# Reading a minibinder's interface with a DsbA family protein

The starting design is an 89-residue helical minibinder that has no reliably predicted way of sitting on its target, a DsbA family protein from Actinomycetota.

Target sequence: MPADELTSAQIRPVGADDHVRGDHGQVVVMYADLACPRCAVEALRLRDAGARVAFRHFALKTKHPRSVALACAAEAAGRQGAFWAFHDAIYEDQGHLDDPHLWERCGRLGLDLERFEADRRGEDVLERVRRDTREGMRAGVTGTPAVKRPSVD

Starting design: QIDEESKRDVAALLDGIEKGRPLSARALRIGPRLVAKIPPALAEALAEEVIRDIRKQLRSGKASRRKRRQLRRAYRRFKRLLREVRRKR

This is the structural model for those sequences.
């Protein structure tokens, strides 16, 4: 069999289901953990530069106990149109990641809290988080942040 | 730090799971060694994915009696490895 069938897979192309923002340059994909301070520095740097970024979860719960919960919370906020606002609110204050402070962020962003609480517990939200993390590992990501360029033709 | 062979083995194992292929005898043989070799947080995530896939295959009802026995043995082995990885924290 060709040797490339046994190597790391290329990352999934950026598509409509990805969280994308920014308008400068070719899109890059960031595999990141919302509980990771180094990811906060890099994500906010890319935001401030206006870089075109697709965010994908890389949540290893033994690394940071809140990683999966924060990822699911961000997906819940995304269902109300506030993924990036919630993402930034998490990265701008890495010292307050407990549920009461998540609820405070929801209030500031005008989110429906009852809906947020239901959605972040959904199996489909959790599966997306696990899928992103699995895809990152498959692509050779071993830690966060990891910034990757998708293949271009 | 993770060597390139280990990265390729992780990727290959997860690719088989993503494509829905049954866990091969090779994957069941190298998986436990790989989990013991890579950093603990990544080892935990990999072991959890393997365990989840084994449960999915057992719940499907499609596996032969022989394959179900193999899967149950693999399940127990990966559960032990996962406990060991978690204890080292």
């Amino acid at each position: 069999m060709p040797a490339d069938e046994l190597t790391s897979a290329q990352i999934r192309p950026v598509g409509a289901d990805d969280h994308v923002r920014g308008d400068h340059g070719q899109v890059v994909v960031m595999y990141a953990d919302l509980a990771c301070p180094r990811c906060a520095v890099e994500a906010l740097r890319l935001r401030d530069a206006g870089a075109r970024v697709a965010f994908r979860h890389f949540a290893l719960k033994t690394k940071h106990p809140r990683s999966v919960a924060l990822a699911c919370a961000a997906e819940a906020a995304g269902r109300q149109g506030a993924f990036w606002a919630f993402h930034d609110a998490i990265y701008e204050d890495q010292g307050h990641l407990d549920d009461p402070h998540l609820w405070e962020r929801c209030g500031r962003l005008g989110l429906d809290l009852e809906r947020f609480e239901a959605d972040r517990r959904g199996e489909d939200v959790l599966e997306r988080v696990r899928r992103d993390t699995r895809e990152g590992m498959r692509a050779g990501v071993t830690g966060t942040p990891a910034v990757k360029r998708p293949s271009v033709d | 730090q993770i060597d390139e062979e280990s990265k390729r083995d992780v990727a290959a194992l997860l690719d088989g799971i993503e494509k829905g292929r049954p866990l091969s005898a090779r994957a069941l043989r190298i998986g436990p060694r790989l989990v013991a070799k890579i950093p603990p947080a990544l080892a935990e995530a990999l072991a959890e994915e393997v365990i989840r896939d084994i449960r999915k295959q057992l719940r499907s009802g499609k596996a032969s009696r022989r394959k179900r026995r193999q899967l149950r043995r693999a399940y127990r082995r990966f559960k032990r490895l996962l406990r060991e990885v978690r204890r080292k924290r």

Every structure and every verdict on binding here comes from computation rather than measurement. Each variant carries replacements in the binder and is compared with the baseline, the best design up to that point.

## Along the first and third helices

Arg8, in helix 1, and Arg52, in helix 3, have no assignable partners. Do Arg8Ala and Arg52Lys together make a better or a worse binder?

Prediction: a worse binder. The variant finds no settled position either, so contacts cannot explain the decline. The starting design remains the baseline.

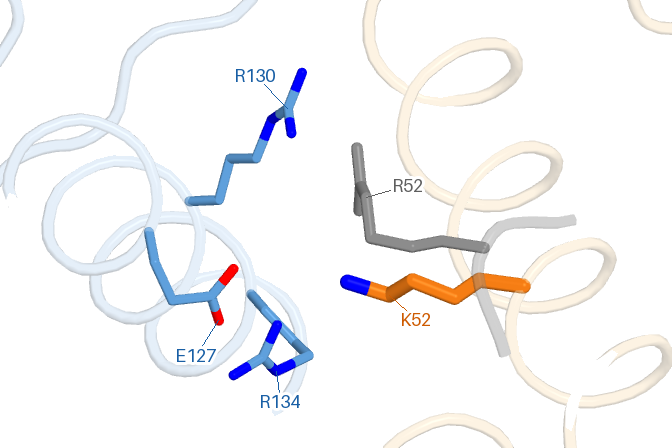
Arg52Lys with the target's Glu127, Arg130 and Arg134; in close-ups, the old side chain is gray, the new one orange and target residues blue. Dashes in these pictures mark polar contacts in a single prediction; the description keeps to bonds found in a majority of the models.

Ile2, in the opening loop, and Leu42, in helix 3, are hydrophobic residues with no defined contacts. Do Ile2Thr and Leu42Ser favour or disfavour binding?

Prediction: they disfavour binding, and both are dropped. Placement stays uncertain. Each replacement trades hydrocarbon for a hydroxyl group, which may remove surface useful for packing.

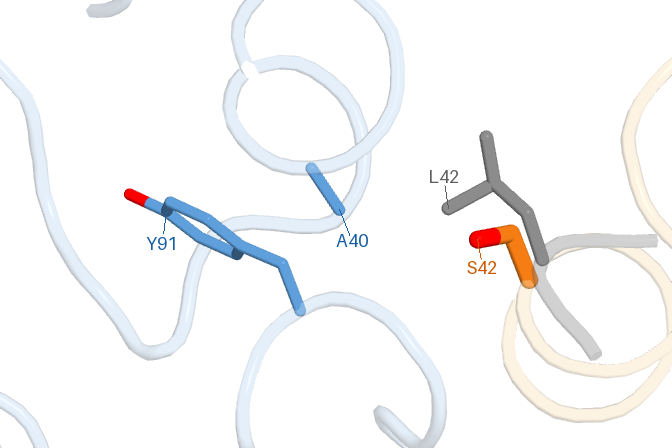
Leu42Ser with the target's Ala40 and Tyr91, the old binder overlaid on the new pose.

Glu18, in helix 1, and Ala41 and Leu46, in helix 3, likewise lack established partners. Is the variant with Glu18Asp, Ala41Glu and Leu46Ile a stronger or weaker binder than the baseline?

Prediction: weaker. It shortens one acid, adds another and moves a hydrophobic branch closer to the backbone. With no dependable docking, none can be singled out, and the set is discarded.

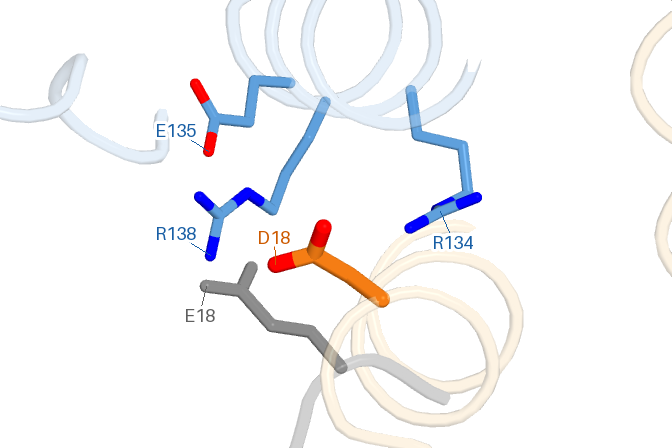
Glu18Asp with the target's Arg134, Glu135 and Arg138.

Leu46, whose contacts are still unknown, now changes alone. Should Leu46Ala be avoided?

Prediction: yes, binding drops, so leucine stays. The complex remains unresolved. Losing a large hydrophobic side chain could loosen the binder's own helical packing, but that is conjecture.

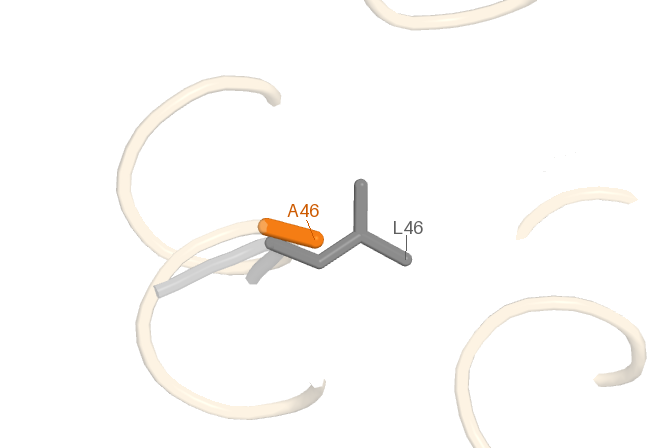
Leu46Ala, with no target residue near enough to show.

Glu18 and Glu48 put negative charge on helices 1 and 3, with no identifiable partners. Does the variant with Glu18Leu and Glu48Leu gain or lose affinity?

Prediction: it loses affinity, and both glutamates remain. The added hydrophobic surface yields no convincing interface. Perhaps the acids are needed, since leucine cannot pair with a positive charge.

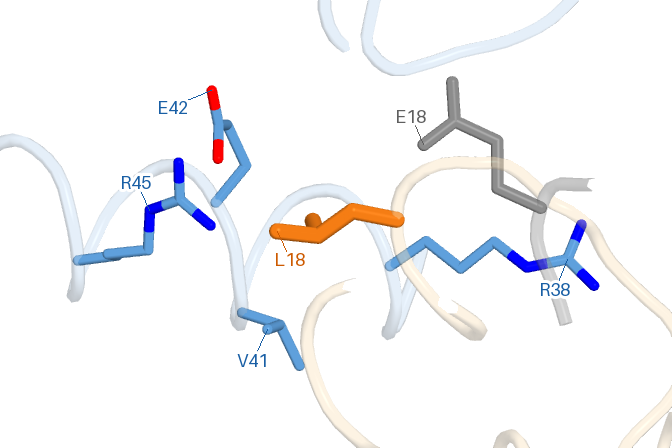
Glu18Leu with the target's Arg38, Val41, Glu42 and Arg45, the old binder overlaid on the new pose.

Lys7 and Asp15 are charged residues of helix 1 that cannot yet be placed against the target. Is the binder better or worse with Lys7Arg and Asp15His?

Prediction: worse, and the baseline stands. The pair keeps a positive charge and removes a negative one, but the binder's position is too uncertain to suggest a cause.

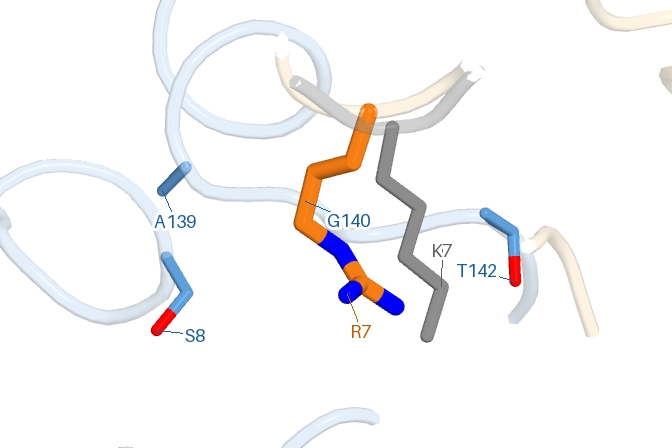
Lys7Arg with the target's Ser8, Ala139, Gly140 and Thr142.

Leu14, in helix 1, and Ala41, in helix 3, also have no defined contacts. Do Leu14Met and Ala41Glu favour or disfavour binding?

Prediction: they favour binding, and this variant becomes the baseline. The binder now has a well-defined position. Met14 lies against Arg134, Met137 and Arg138 on a target helix, while Glu41 meets Leu60 and Lys63 in a target loop and forms a salt bridge with the lysine.

Flexible methionine plausibly fits among the long target side chains, and glutamate complements the loop's positive charge. Ala41Glu also appeared in a weaker variant, however, so it does not guarantee a gain.

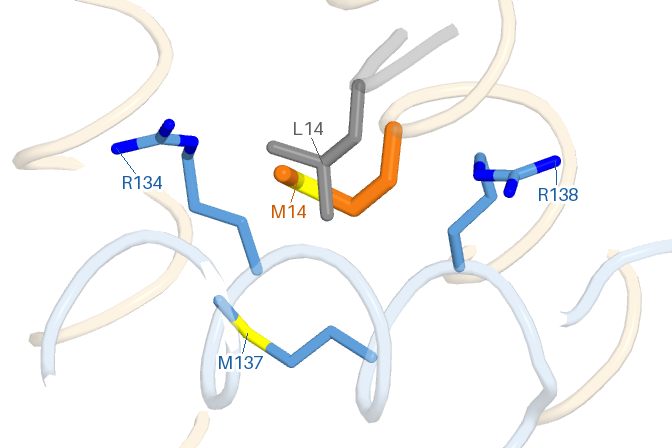
Leu14Met with the target's Arg134, Met137 and Arg138.

## Around the target's Met137, Arg138 and Thr142

In this baseline, the binder's Ile2 rests on the target's Thr142. Is the Ile2Asn variant a stronger or weaker binder?

Prediction: much weaker, so isoleucine stays. This single replacement leaves the binder without a reliable placement. Asparagine is similar in size but polar, which suggests that the contact with Thr142 depends on a nonpolar side chain.

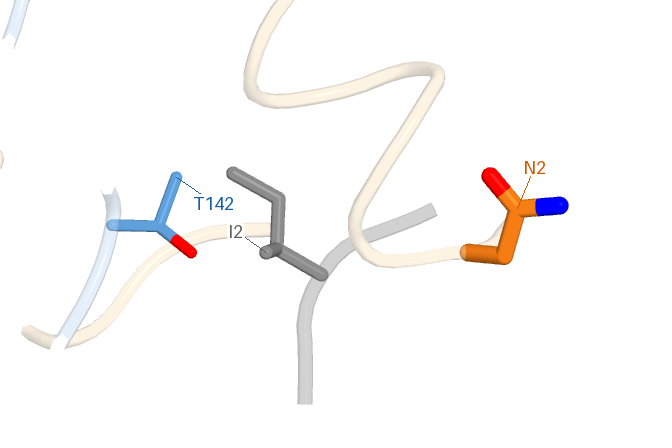
Ile2Asn with the target's Thr142, the variant overlaid on the earlier design's pose.

Val10, in helix 1, only grazes the target's Met137. Should Val10Ile be avoided?

Prediction: no, it boosts binding and joins the baseline. Ile10 makes a fuller contact with Met137, probably because its extra carbon closes a small gap. Helix 3 gains contacts too: the binder's Glu49 forms a salt bridge with the target's Arg134, and the binder's Arg52 settles against the target's Arg130. A small local change can apparently adjust the wider fit.

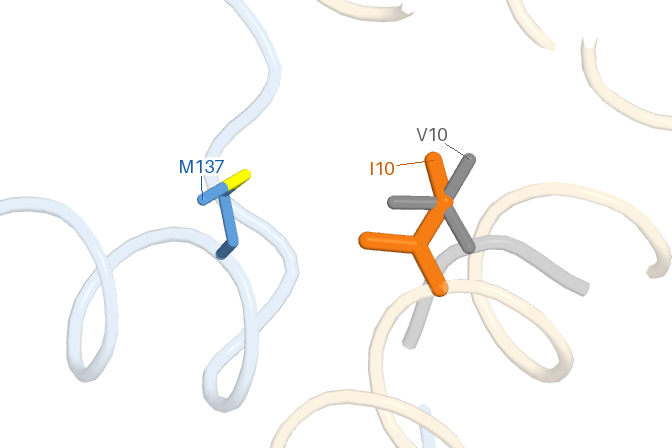
Val10Ile with the target's Met137.

In helix 3, Leu42 contacts the target's Met137 and Thr142, Arg52 lies against the target's Arg130 despite their like charges, and Asp53 has no consistent partner. Does combining Leu42Ile, Arg52Ala and Asp53Glu gain or lose affinity?

Prediction: it loses a great deal of affinity and is set aside. The defined binding position disappears. Isoleucine's branch near the backbone may fit poorly where leucine sat, and alanine gives up arginine's reach. Any relief from charge repulsion is not enough, though the three effects cannot be separated.

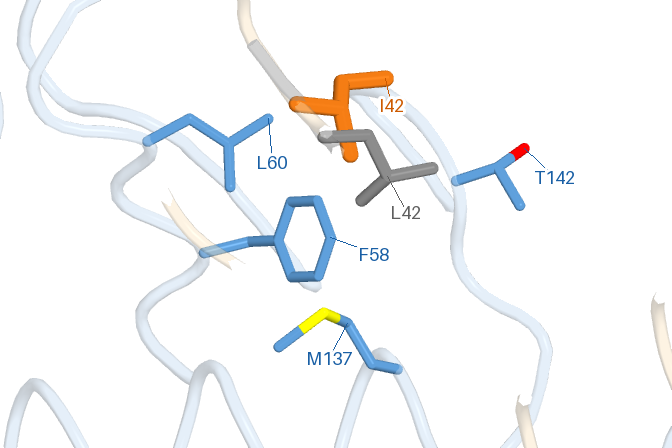
Leu42Ile with the target's Phe58, Leu60, Met137 and Thr142, the variant overlaid on the earlier design's pose.

In helix 1, Glu4 makes no lasting target contact, while Ala11 sits against the target's Arg138. Do Glu4His and Ala11Asn make a better or a worse binder?

Prediction: a far worse binder, and neither is kept. Again the model cannot place the binder with confidence. A larger, polar asparagine may crowd the spot that alanine occupies, although the change at position 4 could also contribute.

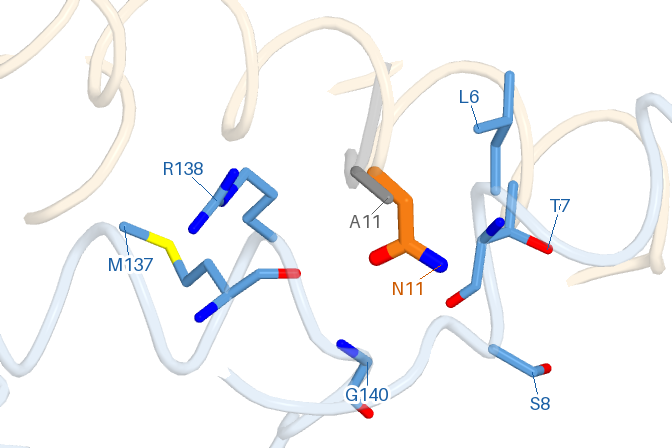
Ala11Asn with nearby target residues including Met137, Arg138 and Gly140, the variant overlaid on the earlier design's pose.

## Helix 3 and its surroundings

Neither Arg55, in helix 3, nor Phe78, in helix 4, touches the target consistently. Do Arg55Glu and Phe78Leu favour or disfavour binding?

Prediction: they favour binding, and both enter the baseline. The new residues also stay clear of the target, so direct contacts do not explain the gain. Less positive charge might suit a site rich in arginine and lysine, or leucine might fit better within the binder.

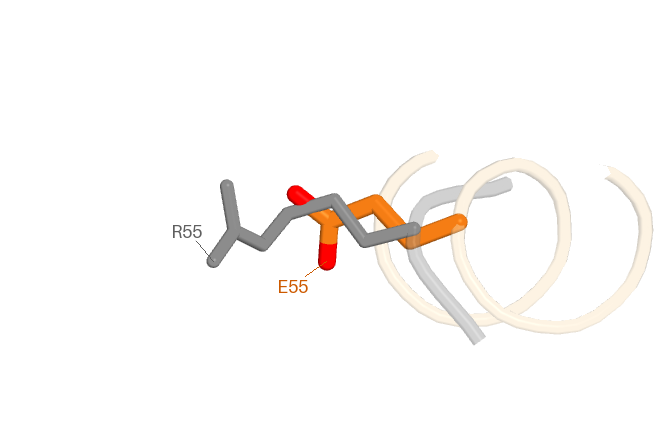
Arg55Glu, with no target residue near enough to show.

The binder's Glu41 now touches Leu60, Thr62 and Lys63 in the target loop. Is the Glu41Ala variant, which restores the original residue, stronger or weaker than the baseline?

Prediction: far weaker, so glutamate stays. Alanine still touches Leu60 and Lys63 but no longer reaches Thr62, and a salt bridge between the binder's Glu18 and the target's Arg134 is lost as well.

This variant isolates the value of Glu41. Since the baseline shows no salt bridge at this position, glutamate's length and its general attraction to a positive loop seem the likelier explanations.

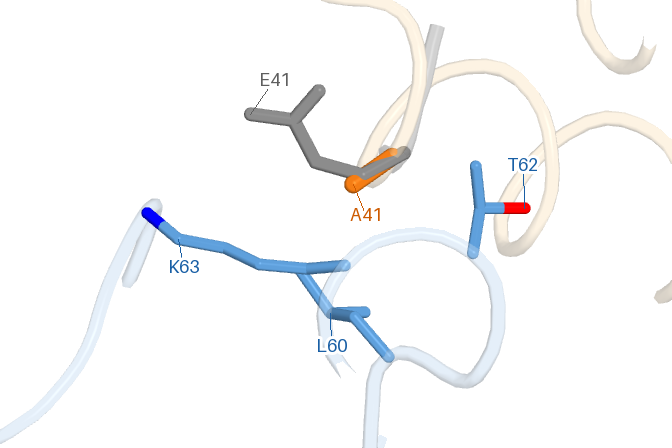
Glu41Ala with the target's Leu60, Thr62 and Lys63.

Ile2 rests on the target's Thr142, and Asp15 forms a salt bridge with the target's Arg138. Glu44, in helix 3, touches the target's Lys61 and hydrogen-bonds to Thr62, including its backbone. Should the combination of Ile2Val, Asp15Ala and Glu44Asp be avoided?

Prediction: no, it boosts binding, and all three are carried forward. Val2 keeps the nonpolar contact with Thr142. Ala15 still touches Arg138, while the shorter Asp44 lies against Thr62 without the earlier hydrogen bonds or the Lys61 contact.

Elsewhere, the binder's Glu18 switches its salt bridge from Arg134 to Arg138, and Glu41 lets go of Thr62 and pairs with Lys63 again. This exchange of partners may offset the lost bonds, but no single replacement can be credited.

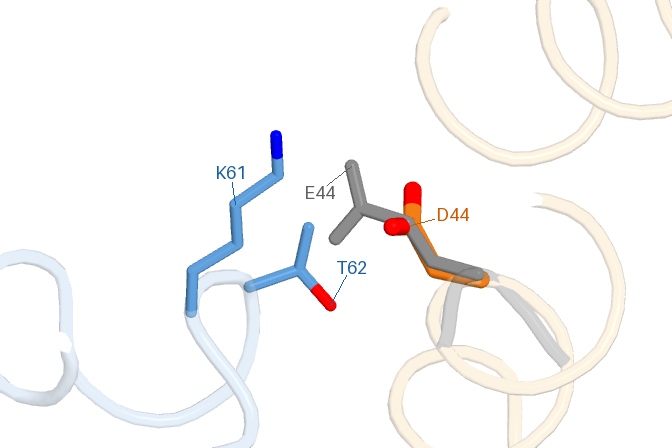
Glu44Asp with the target's Lys61 and Thr62.

Asp53, in helix 3, still has no regular partner on the target. Does the Asp53Ala variant gain or lose affinity?

Prediction: it gains affinity and becomes the baseline. Ala53 makes no steady contact either, and the salt bridge from the binder's Glu41 to the target's Lys63 disappears, so the contacts do not account for the result. Alanine favours helices much more than aspartate does and may steady helix 3.

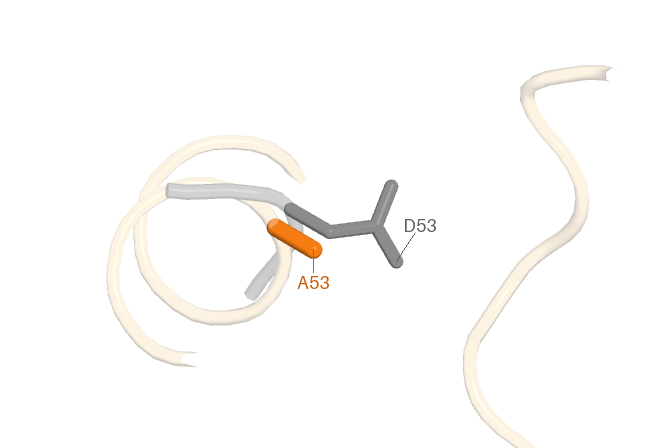
Asp53Ala, with no target residue near enough to show.

Glu48, on the same helix, forms a salt bridge with the target's Lys61. Does Glu48Ala make a better or a worse binder?

Prediction: a worse binder, so Glu48 is retained. Ala48 loses touch with the target, and a new contact between the binder's Arg89 and the target's Thr62 does not compensate. Here the charge pair appears to be worth more than alanine's preference for helices.

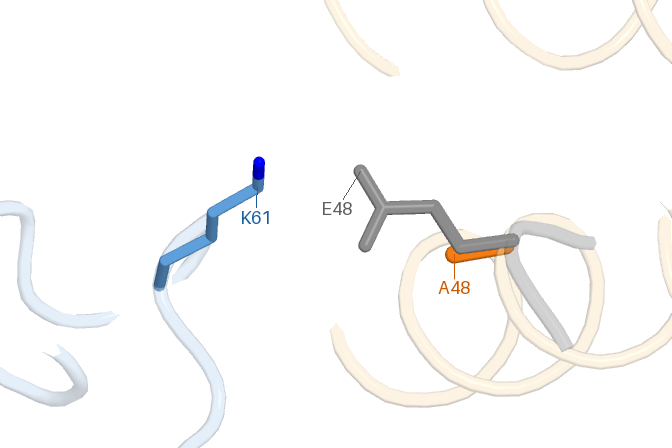
Glu48Ala with the target's Lys61.

## What the target wants from a binder

The best design is the baseline reached with Asp53Ala. It is predicted to bind far better than the starting design, through a confidently modelled interface.

Final design: QVDEESKRDIAALMAGIEKGRPLSARALRIGPRLVAKIPPELADALAEEVIRAIEKQLRSGKASRRKRRQLRRAYRRLKRLLREVRRKR

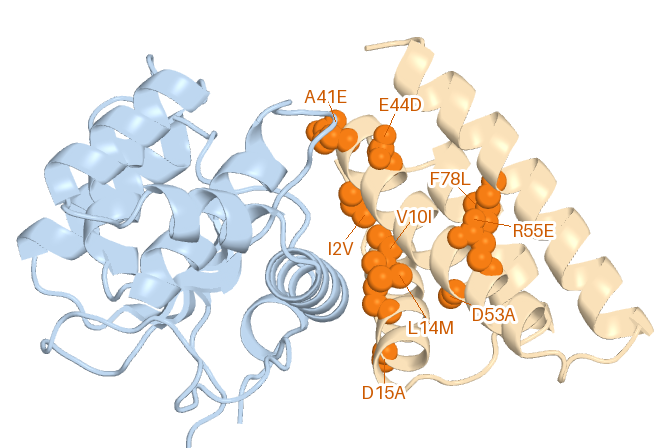
The whole final complex, with the target pale blue, the binder pale orange and side chains that differ from the start as orange spheres.

The predictions favour nonpolar side chains around the target's Met137. The binder's Ile10, Met14, Leu42 and Ala45 all touch it, and Leu42 also reaches the target's Phe58 and Thr142. Position 2 suits valine or isoleucine against Thr142, and small alanines at 11 and 15 sit against the target's Arg138.

Around this patch, they favour acids facing the target's positive residues. The binder's Glu18 pairs with Arg138, Glu48 with Lys61 and Glu49 with Arg134. Glu41 lies against the target's Leu60 and Lys63, and in the final model Asp44 hydrogen-bonds to the target's Thr62. Away from the interface, the models prefer Ala53, and Glu55 together with Leu78.

The clearest replacements to avoid, each predicted to weaken binding on its own, are asparagine at 2 and alanine at 41 or 48, along with alanine at 46 in the starting design. Enlarging Ala11 or altering Leu42 also looks risky, though that evidence comes only from combined replacements.